The target was a winged helix-turn-helix transcriptional regulator from a Solirubrobacterales bacterium.

Target sequence: MAVNPISPVNPISTSPPEASLENDLRTLLSHVRPVLGALKRGAPPPAVFHEAFERGSLGPRHAPVLMAVALQGDLSVSDLAEQVNLSLSTTSLLVGELSRAGLVERSEDPHDRRRTIVALNRAYREAAEAWLHERVGLFRRTLERLSPDARANFIEGWRILAEEAVSTRPDRADCEPDQPV

Starting minibinder: SLSKFERVLFIVMGILFYILFFQKNNPDKEKRKKDIREAMEYVRELLKKAPDDPAIRALLKNALLDLRDELDD

Co-folded model of the target and the binder:
């Protein structure tokens, strides 16, 4: 009785592009869990932000203004309005509400006393900035380890991955620009 | 200075952080729904003014899908 030749062994080869792609895929997938774990880990947002939003009856339009100040540092009200794509009057109102809730401080621009500069409240500015820095720090440290050409390739790969993730959503086609809710 | 894409990204991030972290477990379900609807209106306004840039438009459309999913919860 002859031994059955149904051996599953295929040579692991680096020559054909498909074999190299399969090895690259295996390597990529072996890193998914630690990356997902790191993205899920992190200090919770400072409780003062949540408490201030509740206390001030703040909403979804306030959050981008606060985010802009937290990520980019001190900004004029005019800069904020451009950043969040709202009118100057609307943005000024939102800043006033954030200030009354204790999240931001207003001051005069030392070079133009008519301009108002908006900053995170001094009492917890460093804690908020450290929390936001930790949330993006994984990507910052990764990019810092890459050459400029490797950074460009990584960013392109991430962009393509995001596009593939978007294209697999069941309801993407239902979300048209002019369709009301 | 920030590109147009980065500005839109930070707006969307701010909105989604608020909805997903500050409102996710809000016992006042009517306030949560009101906030989600307000967020969707803001994103629709951005989409109406958005440049003809596939990445910016995809970002805004995905934000609407995420918000609609949260509204249905």
């Amino acid at each position: 009785m002859a031994v059955n030749p149904i051996s599953p062994v295929n040579p692991i080869s680096t020559s054909p592009p498909e074999a190299s792609l399969e090895n690259d895929l295996r390597t990529l997938l072996s890193h998914v869990r630690p990356v997902l774990g790191a993205l899920k880990r992190g200090a919770p947002p400072p409780a003062v932000f949540h408490e201030a939003f509740e206390r001030g009856s703040l909403g979804p339009r306030h959050a981008p203004v606060l985010m802009a100040v937290a990520l980019q540092g001190d900004l004029s009200v005019s800069d904020l309005a451009e950043q969040v794509n709202l009118s100057l009057s609307t943005t000024s109102l939102l800043v006033g509400e954030l200030s009354r809730a204790g999240l931001v401080e207003r001051s005069e621009d030392p070079h133009d006393r008519r301009r108002t500069i908006v900053a995170l409240n001094r009492a917890y500015r460093e804690a908020a900035e450290a929390w936001l820095h930790e949330r993006v720090g994984l990507f910052r440290r990764t990019l810092e380890r890459l050459s400029p050409d490797a950074r460009a390739n990584f960013i392109e790969g991430w962009r393509i991955l995001a596009e593939e993730a978007v294209s697999t959503r069941p309801d993407r086609a239902d979300c048209e620009p002019d369709q009301p809710v | 200075s920030l590109s147009k894409f980065e500005r839109v990204l930070f707006i969307v991030m701010g909105i989604l952080f608020y909805i997903l972290f500050f409102q996710k477990n809000n016992p006042d379900k009517e306030k949560r729904k009101k906030d989600i609807r307000e967020a969707m209106e803001y994103v629709r306004e951005l989409l109406k003014k958005a440049p003809d840039d596939p990445a910016i438009r995809a970002l805004l459309k995905n934000a609407l899908l995420d918000l609609r999913d949260e509204l249905d919860d």

Every structure and binding outcome here was computed, and none was measured.

## Mutant 1

Taken together, F10->A, Y18->L and Q23->N appeared to disfavor binding strongly in the prediction. Alanine only grazed the target's L71, where phenylalanine had rested. Leucine stayed against the target's F53, G59 and P60 but, lacking a hydroxyl, lost the hydrogen bond to the L58 backbone. The binder also shifted, so we could not blame any single change.

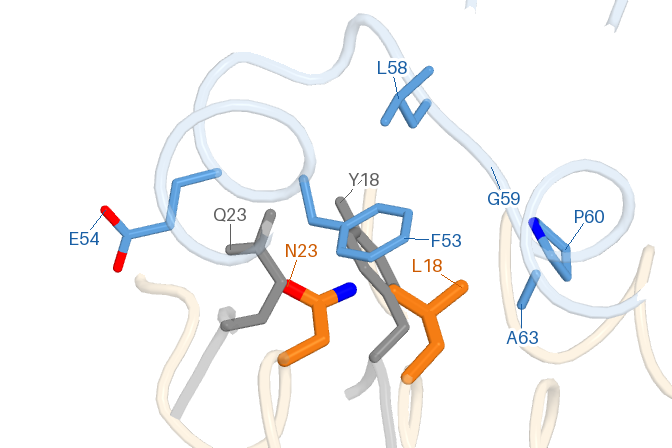
Y18->L and Q23->N near target F53, E54, L58 and P60, with old side chains gray, new ones orange and target residues blue. These views use one predicted model apiece and draw its polar contacts as dashes; a bond that most other predictions lack is treated as absent in the text.

## Mutant 2

With I15->F and F21->I, the predicted interaction suffered badly. The new ring pressed against the target's P60 and P64, which isoleucine had only brushed, while the binder's I21 lightly met target W131 and R135. The binder moved and its A39 left target P60, perhaps because the ring needed more room.

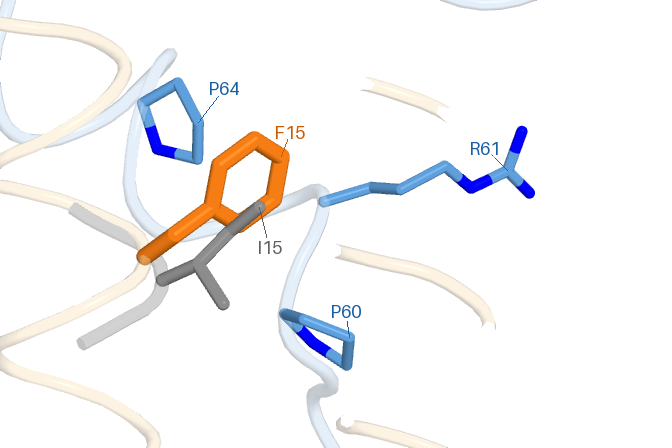
I15->F beside target P60, R61 and P64.

## Mutant 3

For Q23->Y, E38->Y and L65->E, the prediction was a large loss of affinity. The binder's E38 had formed a salt bridge with target R61, and its L65 had lain against target R169, D171 and R172. The mutant could not be placed reliably, leaving no new contacts to explain the loss.

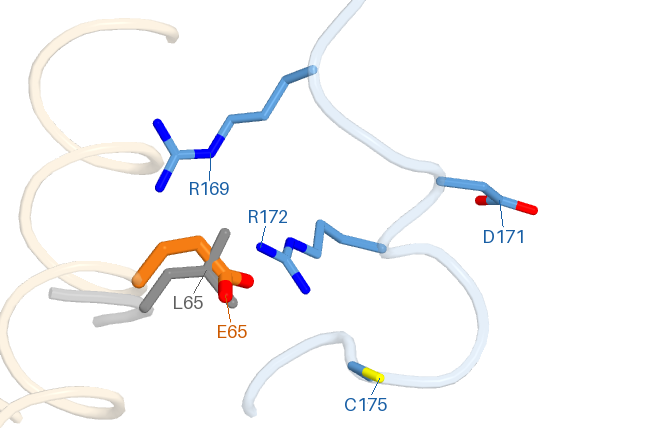
L65->E with target R169, D171 and R172.

## Mutant 4

Introducing F22->L, E38->V and L64->I kept the predicted affinity about level. Leucine filled the same site among the target's P45, F49, H50 and F53 and preserved the backbone hydrogen bond to H50, suggesting that a nonaromatic hydrophobe would serve. Valine gave up the salt bridge to target R61 without evident cost. Binder position 64 stayed off the interface.

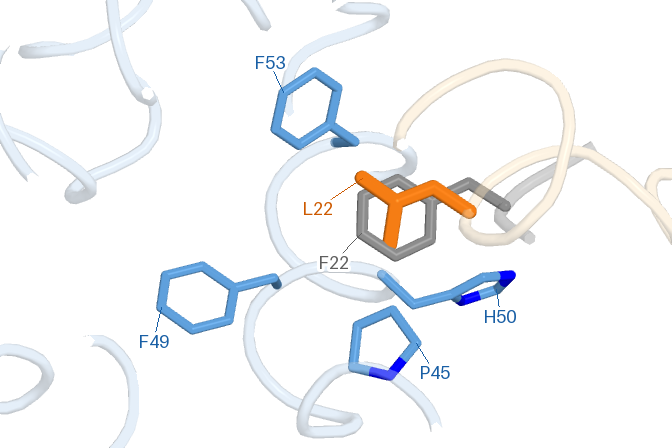
F22->L among target P45, F49, H50 and F53.

## Mutant 5

Relative to the current lead, still the starting design, R7->S, G14->F and L64->M hardly altered the modelled association. The binder's F14 covered target P64, M67 and L71, and its M64 reached target C175. However, serine lost the salt bridge to target E82, and the bridge to target R61 also disappeared. Gains and losses may have cancelled.

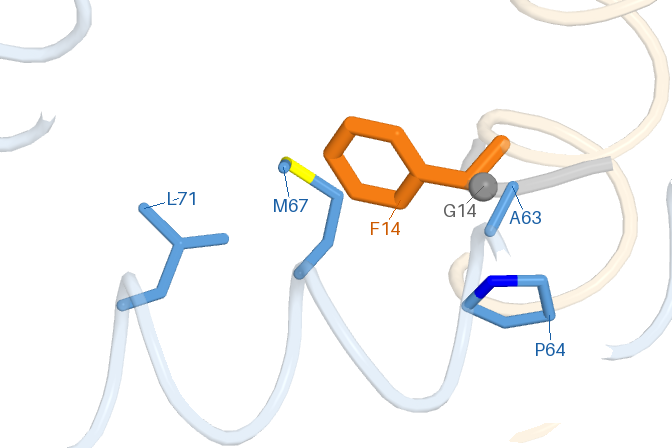
G14->F beside target P64, M67 and L71.

## Mutant 6

Carrying I11->S, A50->F and L65->A, the binder was expected to attach more firmly. Curiously, serine only skimmed the target's P64 and V84, where isoleucine had sat snugly, and alanine kept just a light touch on target R169. The new phenylalanine grazed target N85. Elsewhere, the binder's E38, Y42 and K49 settled against target R61, P64 and N85, respectively, so smaller side chains may have let the second helix seat better. This mutant became the current lead.

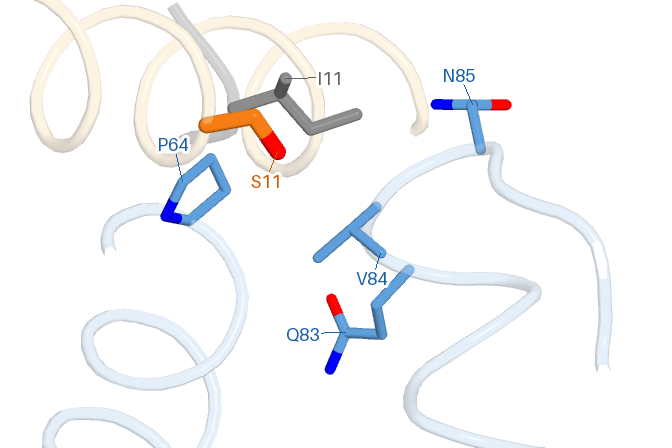
I11->S near target P64, Q83 and V84.

## Mutant 7

As a set, S11->V, M13->L and Y42->V appeared to weigh heavily against predicted binding. The binder's V11 restored contact with target P64 and V84, while its L13 remained marginal. Tyrosine had lain against target P64 and L86 and hydrogen-bonded to the V84 backbone, whereas the short, nonpolar valine met only R61. The binder shifted, and its F21 left target A43, P44 and P45.

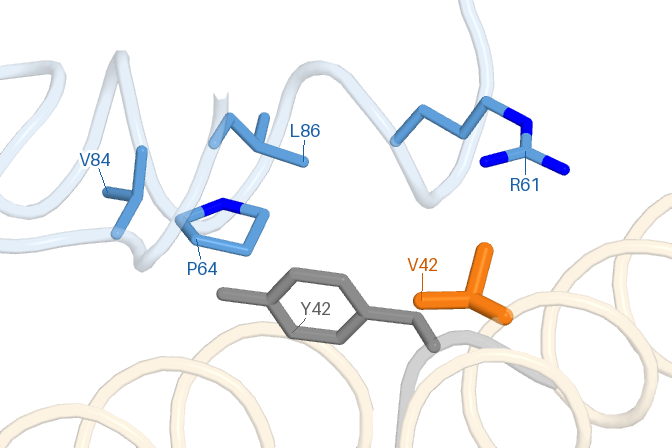
Y42->V with target R61, P64, V84 and L86.

## Mutant 8

The modelled interaction of the Y42->E, R68->Q mutant suffered severely. Glutamine removed a positive charge near the target's R172, and glutamate formed a salt bridge with target R61. But the binder's E38 lost its own bridge to that arginine, and the tyrosine's contacts vanished. Trading one ion pair for another probably could not repay that loss.

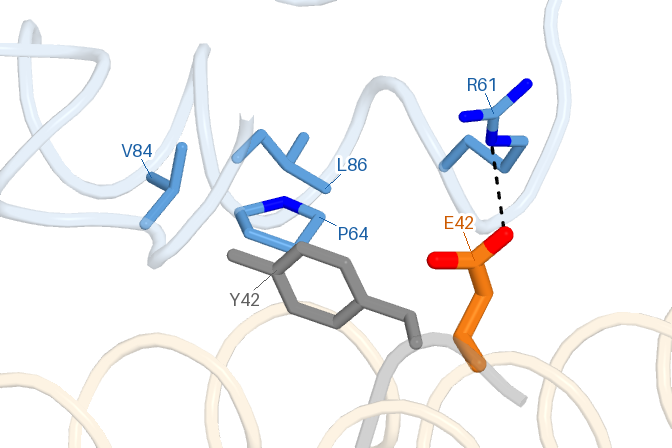
Y42->E with target R61, P64, V84 and L86.

## Mutant 9

For G14->A and F17->D, we saw a predicted gain of affinity. Alanine, which generally stabilizes a helix better than glycine, set its methyl against the target's A63, P64 and M67. Aspartate gave up the ring's contacts with target M67 and W131, but stayed on P45 and formed a salt bridge with R135. The binder's M13 also settled against that arginine. Either change could have helped, and both went forward in the new current lead.

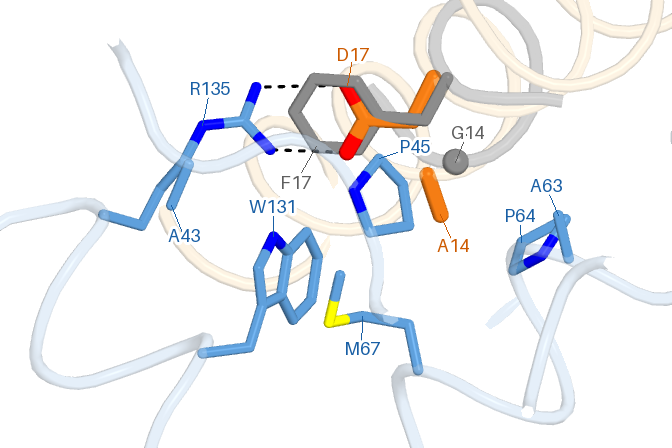
G14->A and F17->D with target P45, A63, P64, M67, W131 and R135.

## Mutant 10

Introducing N25->R, Y42->D and R68->Q lowered the predicted affinity. The binder's R25 made no lasting contact, and its Q68 let go of target C175. Aspartate paired with target R61 but abandoned P64, V84 and L86. Once again, an acid seemed a poor replacement for the tyrosine.

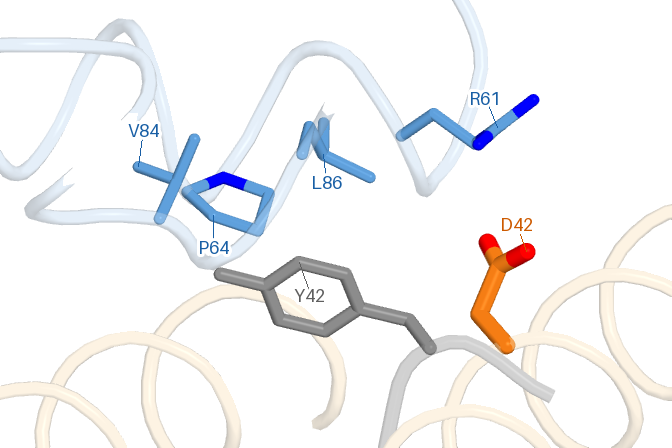
Y42->D with target R61, P64, V84 and L86.

## Mutant 11

Against the current lead, R7->K, N62->D and R68->Q left the computed association essentially unaltered. Lysine rested on the target's Q83 as arginine had, aspartate gained a salt bridge with target R169, and glutamine lay against target R172 instead of C175. Since R68->Q was tolerated here, binder position 42 became the likelier cause of the losses in mutants 8 and 10.

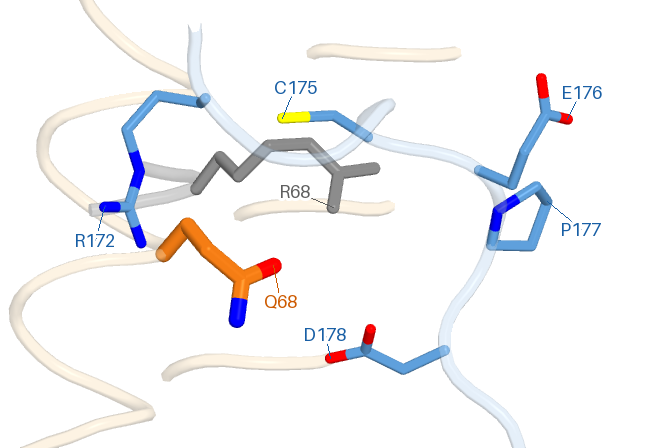
R68->Q near target R172 and C175.

## Mutant 12

With F10->L, E41->G and Y42->Q, the binder was predicted to attach about as firmly as the current lead. Leucine held on to the target's L71, and binder position 41 remained out of contact. Glutamine lost the tyrosine's partners but hydrogen-bonded to the backbone of target P60 and R61. Like tyrosine, it can donate a side-chain hydrogen bond, which valine and the charged acids cannot, and that may explain why it was tolerated.

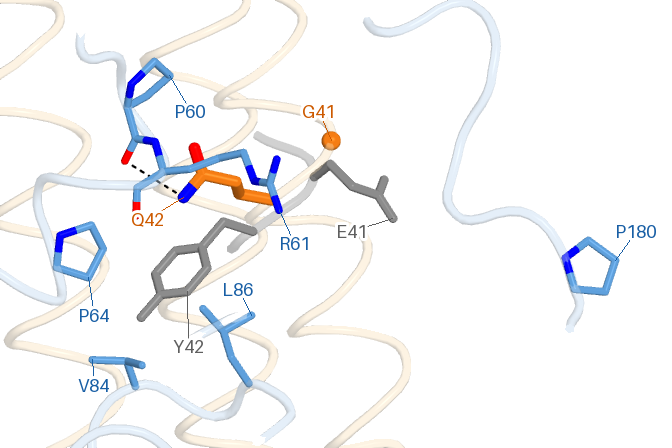
Y42->Q and E41->G near target P60, R61, V84 and L86.

## Mutant 13

As a pair, K4->Q and N62->D appeared neutral for predicted binding. Binder position 4 stayed clear of the target. Aspartate turned a glancing contact with target R169 into a salt bridge and a backbone hydrogen bond, while the binder's M13 slipped off target R135. The new bonds brought no evident benefit.

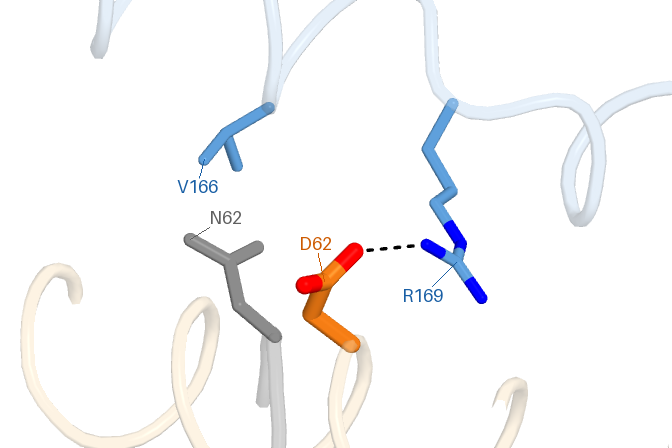
N62->D beside target V166 and R169.

## Mutant 14

The predicted interaction was largely unaffected by N25->R with N62->D. The binder's R25 again found no steady partner, and aspartate again paired with target R169. The binder's D66 and D69 already engaged that arginine, so another acid may have been redundant.

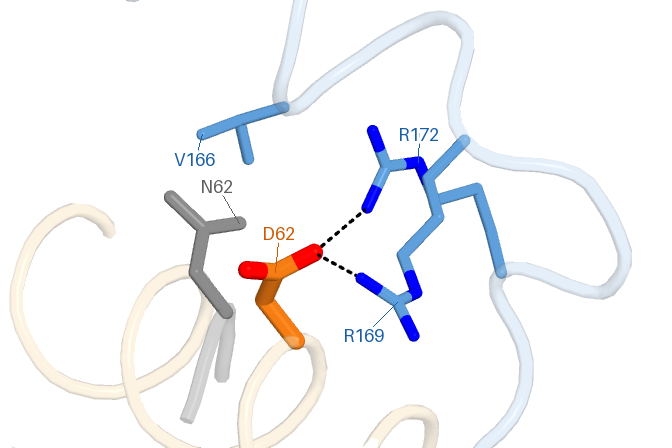
N62->D with target V166, R169 and R172.

## Mutant 15

For A14->W and D17->W, the prediction was a loss of affinity. The binder's W14 kept the alanine's partners and added target W131, while its W17 stayed on target P45 but forfeited the salt bridge to R135. The binder shifted, losing contact with target P44 and Q72. Phenylalanine had been tolerated at position 14, so the lost charge or the combined bulk of the tryptophans seemed a likelier cause than a ring there as such.

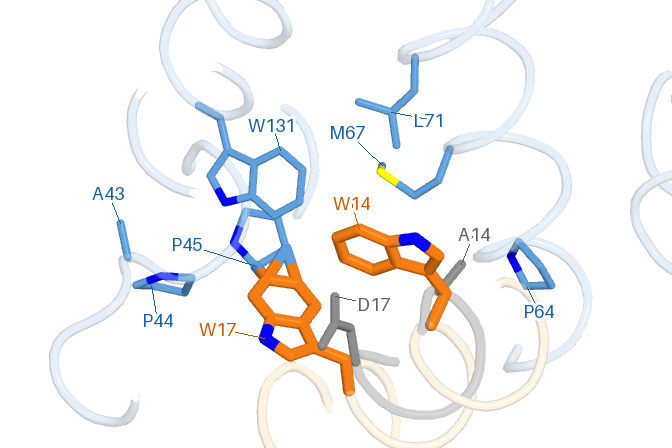
A14->W and D17->W near target P45, P64, M67 and W131.

## What the predictions favored

The best design was mutant 9, which carried I11->S, G14->A, F17->D, A50->F and L65->A and had a confidently modelled interface.

Final sequence: SLSKFERVLFSVMAILDYILFFQKNNPDKEKRKKDIREAMEYVRELLKKFPDDPAIRALLKNALADLRDELDD

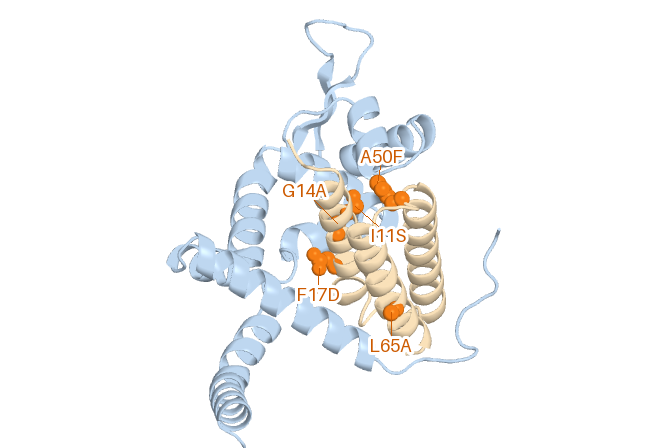
The whole final complex, with the target pale blue, the binder pale orange and side chains that differ from the start as orange spheres.

So what did this target want? Changes always came in groups, which left each preference an inference. On the binder's first helix, the predictions favored phenylalanine or leucine at positions 10 and 22, facing target L71 and the site around F49 and F53, with Y18 retained against target F53 and P60. They also favored a small residue at binder position 11, alanine at 14 against target A63, P64 and M67, and aspartate at 17 opposite target R135.

On the second helix, position 42 seemed to need a neutral donor that could reach the target's backbone, such as tyrosine or glutamine. On the third, the best design placed alanine at 65, with D66 and D69 pairing with target R169, and a further acid at 62 added nothing apparent.

The predictions argued against valine or an acid at binder position 42, tryptophans at both 14 and 17, and the combination of I15->F and F21->I. Every mutant that visibly shifted the binder on the target was predicted to bind more weakly, whatever new contacts it made.